The binding site on PduA, a propanediol utilization protein from Bacillota, poses a problem of mixed chemistry. Its β-strands expose aliphatic and aromatic side chains among glutamates and asparagines, so a binder has to cover nonpolar surface without stranding the polar groups beside it. The binder here is a nanobody, and both chains are numbered sequentially, without an antibody numbering scheme. Every structure and outcome below is computed, and none is measured.

Target sequence: MQALGFIETRSLTASIEASDVMTKTADVWVVGTEKIGSGLVNVVIQGDVDAVTAAVKAGEAVAKEIGEVYAVNVIPRPHDDIAKILPSI

Starting nanobody: EVQLVESGGGLVQPGGSLRLSCAASGFSDYHVLSIHWVRRAPGKGEELVARITVIDESTYYADSVKGRFTISADISKNTAYLQMNSLRVEDTAVYYCARLIVGYDSSGNWILTLHWGQGTLVTVSS

Predicted starting complex, target first:
Amino acid sequence: MQALGFIETRSLTASIEASDVMTKTADVWVVGTEKIGSGLVNVVIQGDVDAVTAAVKAGEAVAKEIGEVYAVNVIPRPHDDIAKILPSI
Amino acid sequence: EVQLVESGGGLVQPGGSLRLSCAASGFSDYHVLSIHWVRRAPGKGEELVARITVIDESTYYADSVKGRFTISADISKNTAYLQMNSLRVEDTAVYYCARLIVGYDSSGNWILTLHWGQGTLVTVSS
């Protein structure tokens, strides 16, 4: 199961640049991007845990130069109950 | 089906308190990344009031509510809360709960979604 990384930024511009840097830095790809309000944007990526960790650190660095970064997290192995329940759509 | 139901809104005088709740159902097929309270006042856009990140419980508060509002979550009850103290007239708004989740689609791929509740009205008035 792939690891997940996410970055929460204040600026759409920061989120776009972070996404670009993350995907160029390591073998990861974007799961999605969601705007929540007040300019906060979340970008979620997936890949091997080492790749996600490296990508998130690089993305955070570039995003901080553009805007505020509110959260940066890596989930090395998503919760097992999620894996047991899917694909129940 | 995923549903979020906010409750706890109402009419309160300035200086008063309210506790909003956001109960979720149908979220058994996902991993919750963060839970948010967003408000919309008449004539204004949406304002993110508070956010809690599930993995480490780190919090964010808008400057307008810091020190007065507290977000919390009870993951075992699938419910989030917003404790609102020292309420002011400018806190009058419809308050929405939102959850950022990841889950699998039918093909086994991760998908990211943002789910919103229907909102609860908070009116702060003398």

## Mutant 1: L112I and L114V

In the binder's CDR3, Leu112 lies against target Gly32, Thr33, Glu34 and Val44, and Leu114 against Glu34 and Ile36. The mutant is predicted to bind worse than the start. It has no reliable pose, but two β-branched side chains may fit these strands less easily than the leucines do.

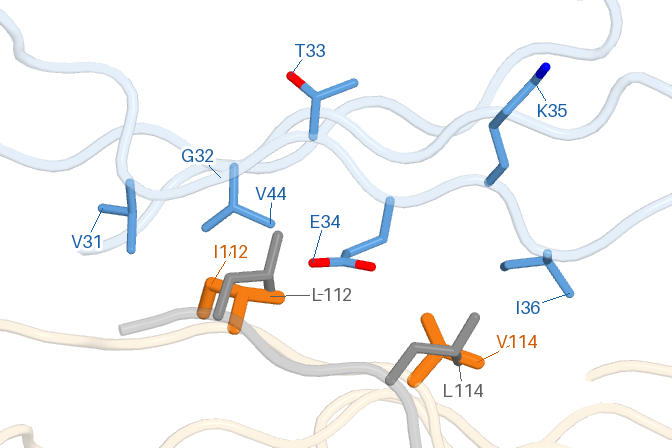
L112I and L114V near target Gly32, Glu34, Ile36 and Val44, with old side chains in gray, new ones in orange and target residues in blue. These views use one predicted model apiece and draw its polar contacts as dashes; some don't hold up in repeat predictions, and the text doesn't count them.

## Mutant 2: R51I and L114A

Arg51 in CDR2 forms a salt bridge with target Glu8 and a hydrogen bond to the backbone of Tyr70, while binder Leu114 covers target Glu34 and Ile36. The calculation disfavors the pair. The geometry is uncertain, and either the lost charge or the smaller nonpolar surface could be responsible.

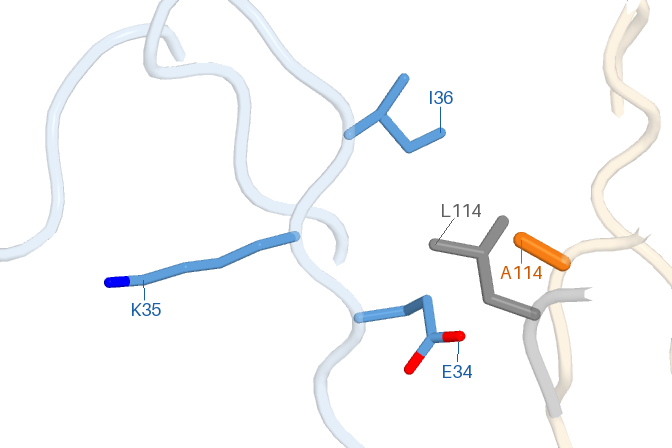
L114A beside target Glu34, Lys35 and Ile36.

## Mutant 3: D29I and L100N

Asp29 in CDR1 only grazes target Ile82 and Leu86, whereas Leu100 in CDR3 rests on target Glu34 and Asn42. The modelled interaction gets weaker. No dependable pose emerges, though asparagine may pay a price for shedding water that leucine avoids.

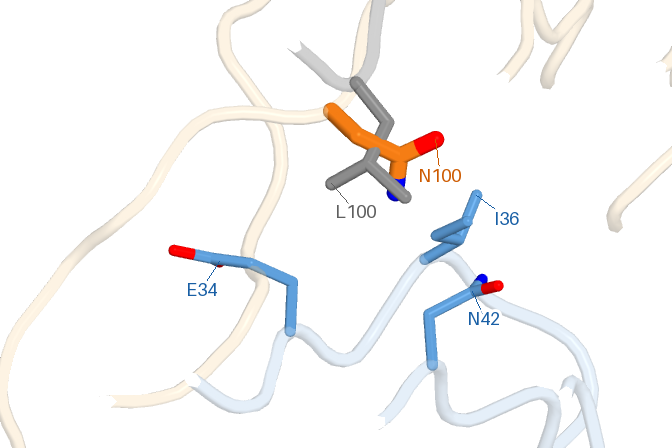
L100N laid onto the starting design's pose, with target Glu34, Ile36 and Asn42.

## Mutant 4: D56H and L100K

Asp56 in CDR2 brushes target Asn73, and binder Leu100 meets target Glu34 and Asn42. Replacing both is computed to be strongly unfavorable. The new contacts cannot be assigned. Lysine might seem a natural partner for the target's glutamates, but burying its charge could cost more than a salt bridge returns.

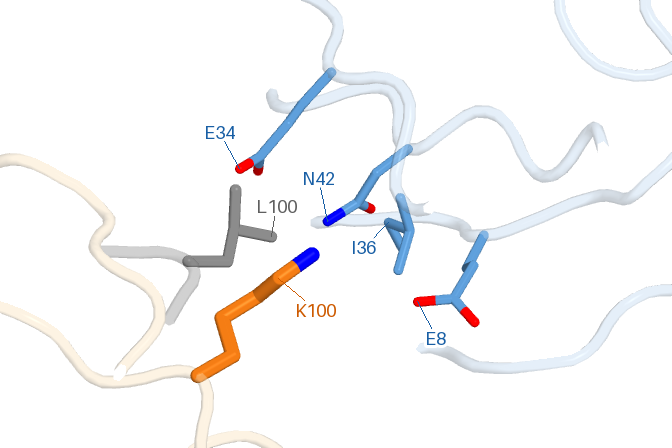
L100K among target Glu8, Glu34, Ile36 and Asn42.

## Mutant 5: I55Y and D56H

These CDR2 neighbors both face target Asn73, Ile55 closely and Asp56 only marginally. The substitutions are predicted to destabilize the complex. Two rings may crowd this turn, although there is no trustworthy structure to confirm it.

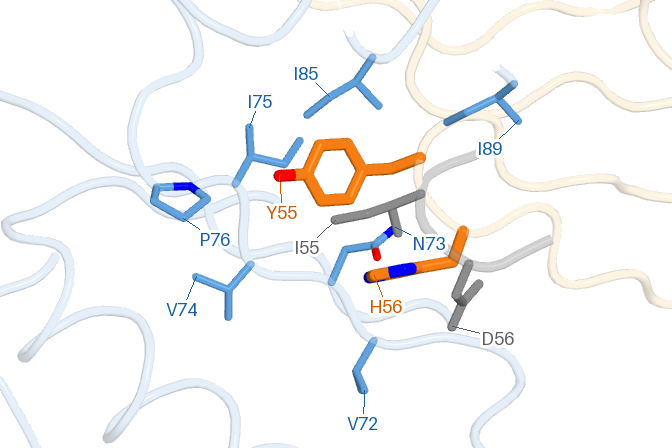
I55Y and D56H near target Val72, Asn73, Val74 and Ile75.

## Mutant 6: L112Y

This substitution changes only binder Leu112, which spans target Gly32, Thr33, Glu34 and Val44. The mutant is predicted to bind worse, so the start remains the best design so far. Its placement is unresolved, but the space over the target's glycine probably suits leucine better than a long, rigid phenol.

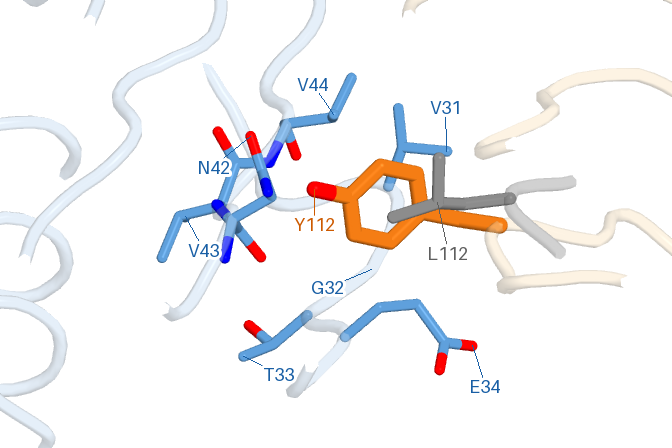
L112Y laid onto the starting design's pose, with target Gly32, Thr33, Glu34 and Val44.

## Mutant 7: H31I

His31 in CDR1 leans on Ile82, in a target helix. With isoleucine there, the modelled interaction gets much stronger, and H31I is carried forward in the best design so far. Ile31 reaches target Leu4 and Pro78, and framework Leu48 gains contact with target Ile36. The likely reason is that target Leu4, Pro78 and Ile82 form a nonpolar patch better matched by a hydrocarbon than by a polar imidazole.

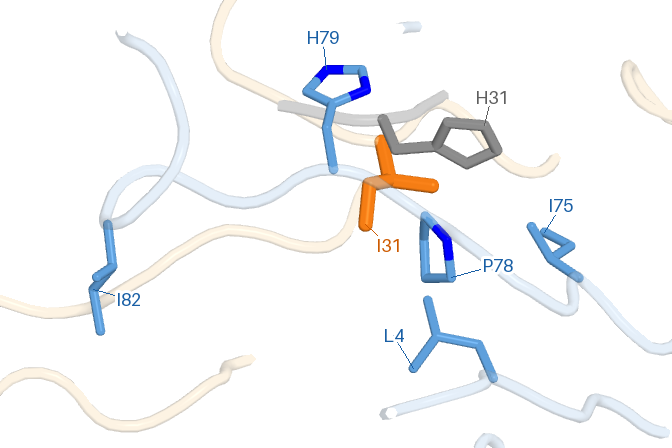
H31I among target Leu4, Ile75, Pro78, His79 and Ile82.

## Mutant 8: T53D

Thr53 in CDR2 sits against target Phe6. Aspartate is disfavored by the calculation relative to the H31I design. Asp53 trades the ring contact for a hydrogen bond to target Asn73, and the nanobody shifts. Binder Leu33, Arg51 and Tyr104 gain contacts with target Phe6, Glu8 and His79, respectively, while binder Tyr60 leaves target Leu40. These gains apparently do not repay the cost of a charge beside an aromatic ring.

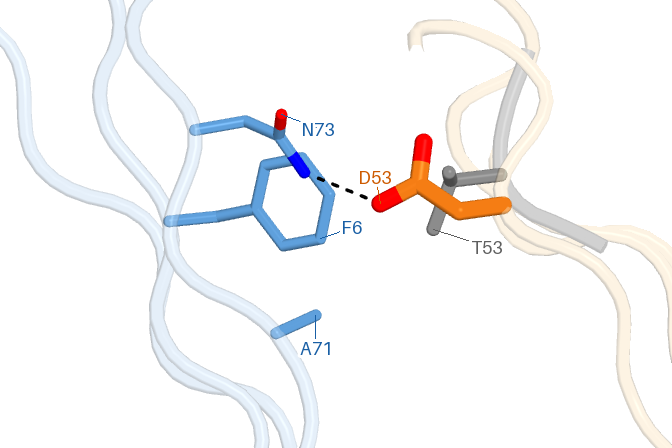
T53D with target Phe6, Ala71 and Asn73.

## Mutant 9: D29M and T53V

In the best design so far, binder Asp29 skims target Lys84, and binder Thr53 touches target Phe6. Predicted binding is essentially unchanged, and neither substitution is kept. Val53 stays on Phe6, Met29 just reaches target Ile82 and Leu86, and binder Val32 picks up target Ile85. Being about the size of threonine, valine may bury little extra surface.

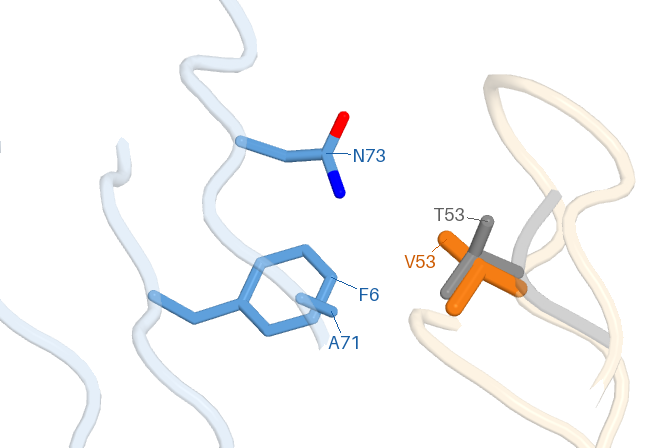
T53V with target Phe6, Ala71 and Asn73.

## Mutant 10: D29E and L33T

Both CDR1 residues make only light contact, Asp29 with target Lys84 and Leu33 with target Phe6, Val44 and Ile75. The mutant is predicted to bind far worse. Glu29 settles on target Leu86, and binder Trp110 gains target Gln46 and Ile82. However, Thr33 retains only a faint contact with Phe6, and binder Thr53 loses that ring. Poorer coverage of Phe6 is a possible cause, though the contacts hardly explain so large a loss.

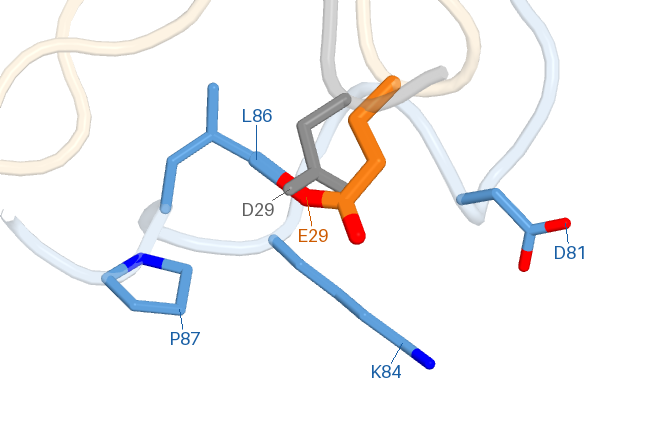
D29E near target Asp81, Lys84, Leu86 and Pro87.

## Mutant 11: L100W

Tryptophan replaces binder Leu100 over target Glu34 and Asn42. This single substitution is predicted to destabilize the complex severely. The model finds no convincing pose, and the simplest inference is that an indole is too bulky for the space above the strands.

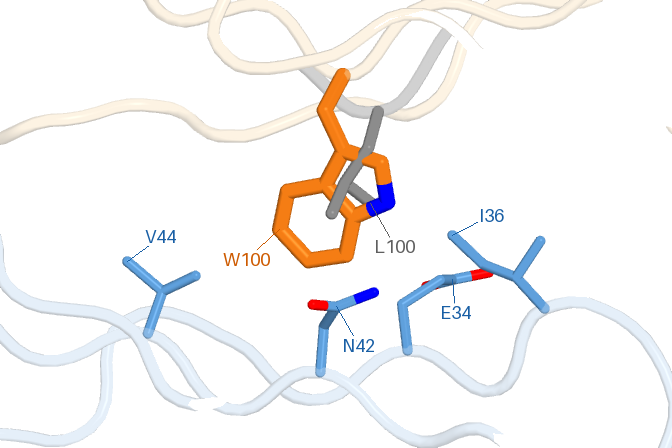
L100W with target Glu34, Ile36, Asn42 and Val44.

## Mutant 12: R51Y and Y104N

Binder Arg51 pairs with target Glu8, and Tyr104 in CDR3 rests on target Ile82. The calculation strongly disfavors this combination. The binding mode is unclear, but the mutant gives up both a complementary charge and an aromatic surface, and either could matter.

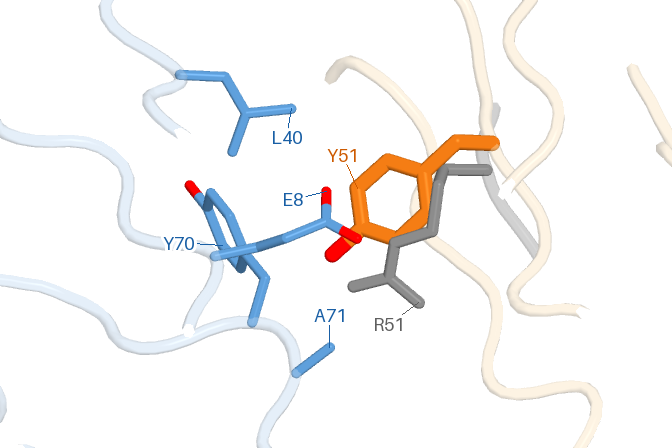
R51Y near target Glu8, Leu40, Tyr70 and Ala71.

## Mutant 13: R51N and L114E

Binder Arg51 supplies the salt bridge to target Glu8, and binder Leu114 lies across target Glu34 and Ile36. Here the modelled interaction gets much weaker. Asn51 scarcely reaches target Glu8 and Tyr70, and Glu114 keeps only Ile36. As the nanobody moves, its Leu33 gains target Phe6, but its Ile55 loses target Ile75 and its Tyr60 loses a hydrogen bond to target Arg10. Removing a positive charge and adding a negative one probably suits this acidic stretch poorly.

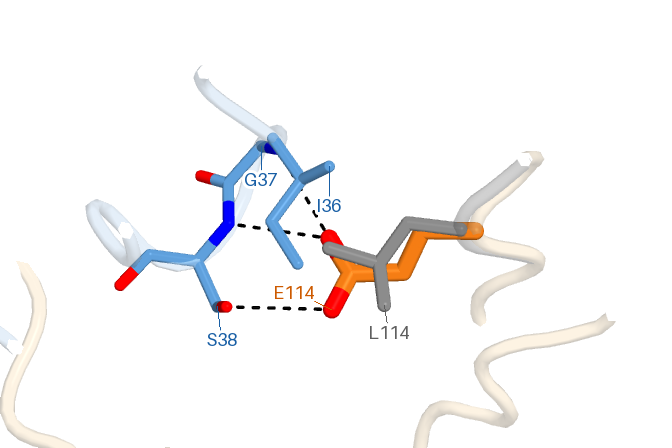
L114E near target Ile36, Gly37 and Ser38, with the old binder laid onto the new pose.

## Mutant 14: E57A and I111K

Glu57 in CDR2 has no lasting target contact, and Ile111 in CDR3 only grazes target Val31. The pair is computed to be favorable, and both substitutions join H31I in the best design so far. Ala57 and Lys111 remain just as peripheral, while binder Leu112 gains contact with Val31. Direct contacts explain little, but a more positive binder may better complement the target's glutamates.

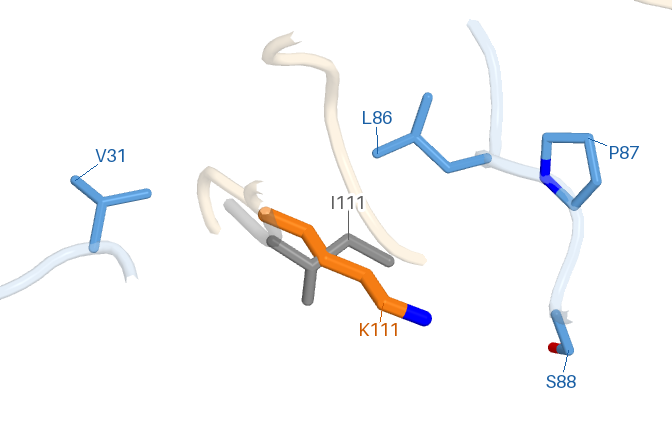
I111K with target Val31, Leu86, Pro87 and Ser88.

## Mutant 15: T53L and L114V

Binder Thr53 contacts target Phe6, and binder Leu114 contacts target Glu34 and Ile36. This mutant is predicted to bind better, and both substitutions are carried forward. Leu53 and Val114 keep those partners in a shifted pose, where target Ile36 gains binder Leu100 and loses binder Leu48. Leucine may cover Phe6 more fully than threonine or valine does, though neither substitution is tested alone.

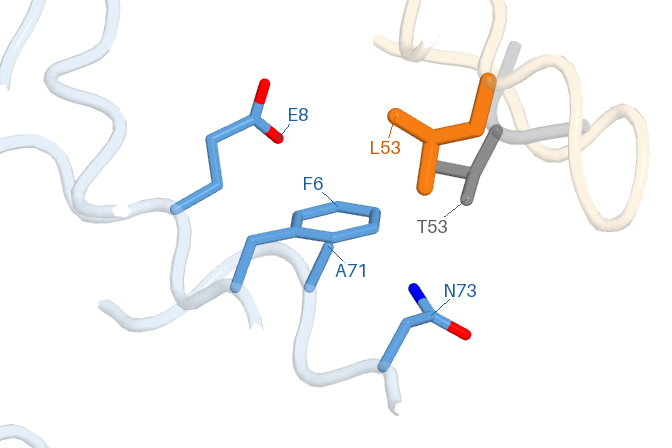
T53L with target Phe6, Glu8, Ala71 and Asn73.

## Mutant 16: R99M and L112S

In CDR3, Arg99 lies against target Ile89, and Leu112 now covers target Val31 through Glu34 as well as Val44. The substitutions are computed to be highly unfavorable. Met99 makes no stable contact, and Ser112 holds only Glu34, to which it hydrogen bonds. Binder Leu33 gains target Val44, but binder Ile31 and Leu100 lose target Leu4 and Ile36. One hydrogen bond seems a poor exchange for so much packing.

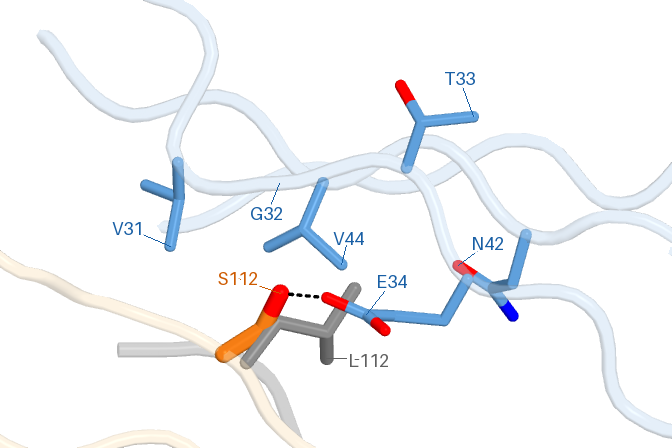
L112S with target Val31, Gly32, Thr33, Glu34 and Val44.

## Mutant 17: V32I and L100Y

Val32 in CDR1 has no consistent partner, while binder Leu100 touches target Glu34, Ile36 and Asn42. The mutant is predicted to bind much worse than the best design so far. Tyr100 keeps the same partners, and Ile32 brushes target Lys84 and Ile85. Binder Leu53 gains target Ala71, but binder Ile31, Val54 and Leu112 lose target Leu4, Leu86 and Val31. The added bulk may prop the surfaces apart.

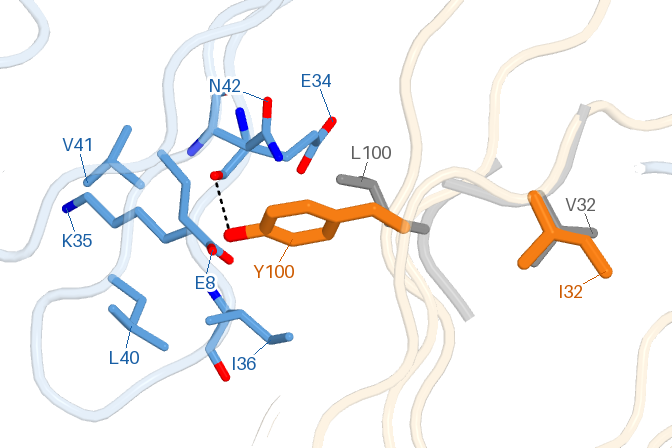
L100Y and V32I, shown with target Glu8, Glu34, Ile36 and Asn42.

## Mutant 18: V54I and D56I

In CDR2, Val54 rests on target Leu86, and Asp56 lightly touches target Asn73. The calculation heavily disfavors the pair, and neither is kept. Ile54 moves to target Ile89 and Ile56 stays marginal, while binder Ile55 loses Asn73 and binder Ile31 loses target Leu4. A run of three isoleucines may distort the loop and unseat its neighbors.

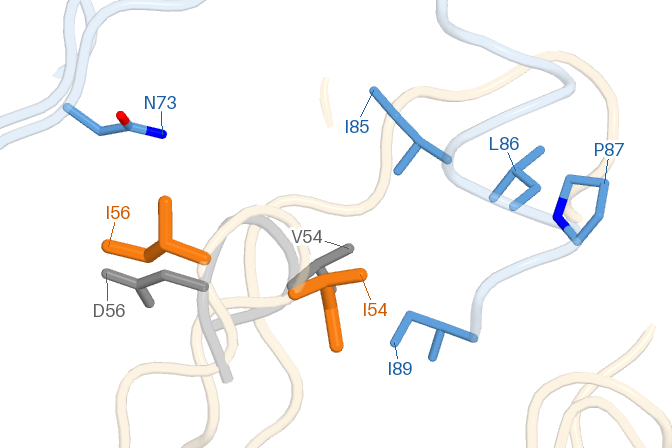
V54I and D56I near target Asn73, Ile85, Leu86 and Ile89.

## The best design and what the target favors

The best design overall is mutant 15, which carries H31I, T53L, E57A, I111K and L114V. It is predicted to bind far better than the start, and its interface is modelled with confidence.

Final nanobody: EVQLVESGGGLVQPGGSLRLSCAASGFSDYIVLSIHWVRRAPGKGEELVARILVIDASTYYADSVKGRFTISADISKNTAYLQMNSLRVEDTAVYYCARLIVGYDSSGNWKLTVHWGQGTLVTVSS

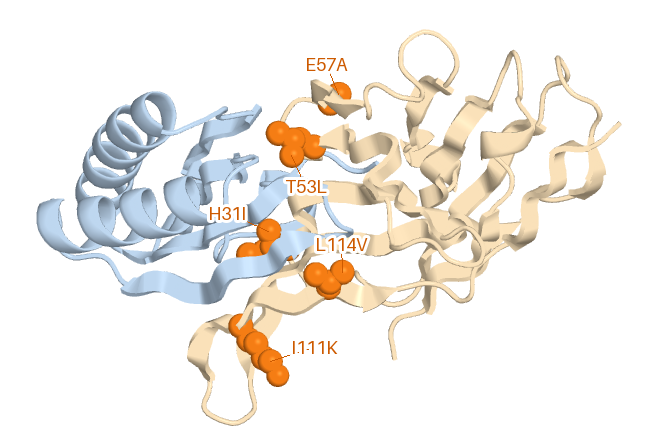
The whole final complex, with the target in pale blue, the binder in pale orange and side chains that differ from the start as orange spheres.

The predictions favor medium-sized aliphatic side chains over the target's nonpolar patches. The clearest case is binder Ile31, against target Leu4, Pro78 and Ile82. Leucine is preferred at binder positions 100 and 112, around target Glu34, where every mutant that replaces it fares worse. Binder Leu53 on target Phe6 and binder Val114 on target Ile36 are supported only as a pair, as are the peripheral Ala57 and Lys111.

Among polar contacts, the predictions favor keeping binder Arg51 opposite target Glu8, although it is never replaced alone. Binder Tyr60 and Tyr104 hydrogen bond to target Arg10 and His79, and binder Trp110 covers a broad patch including target Leu4, Val31 and Pro78. The case for these aromatic residues rests mainly on the modelled structure.

Single substitutions argue against tryptophan at binder position 100, tyrosine at 112 and aspartate at 53. Paired ones suggest also avoiding polar residues at 100 and 112, an acid at 114, and extra bulk at 54 to 56. In these predictions, nonpolar side chains help where their size and shape fit, and a new hydrogen bond does not make up for lost packing.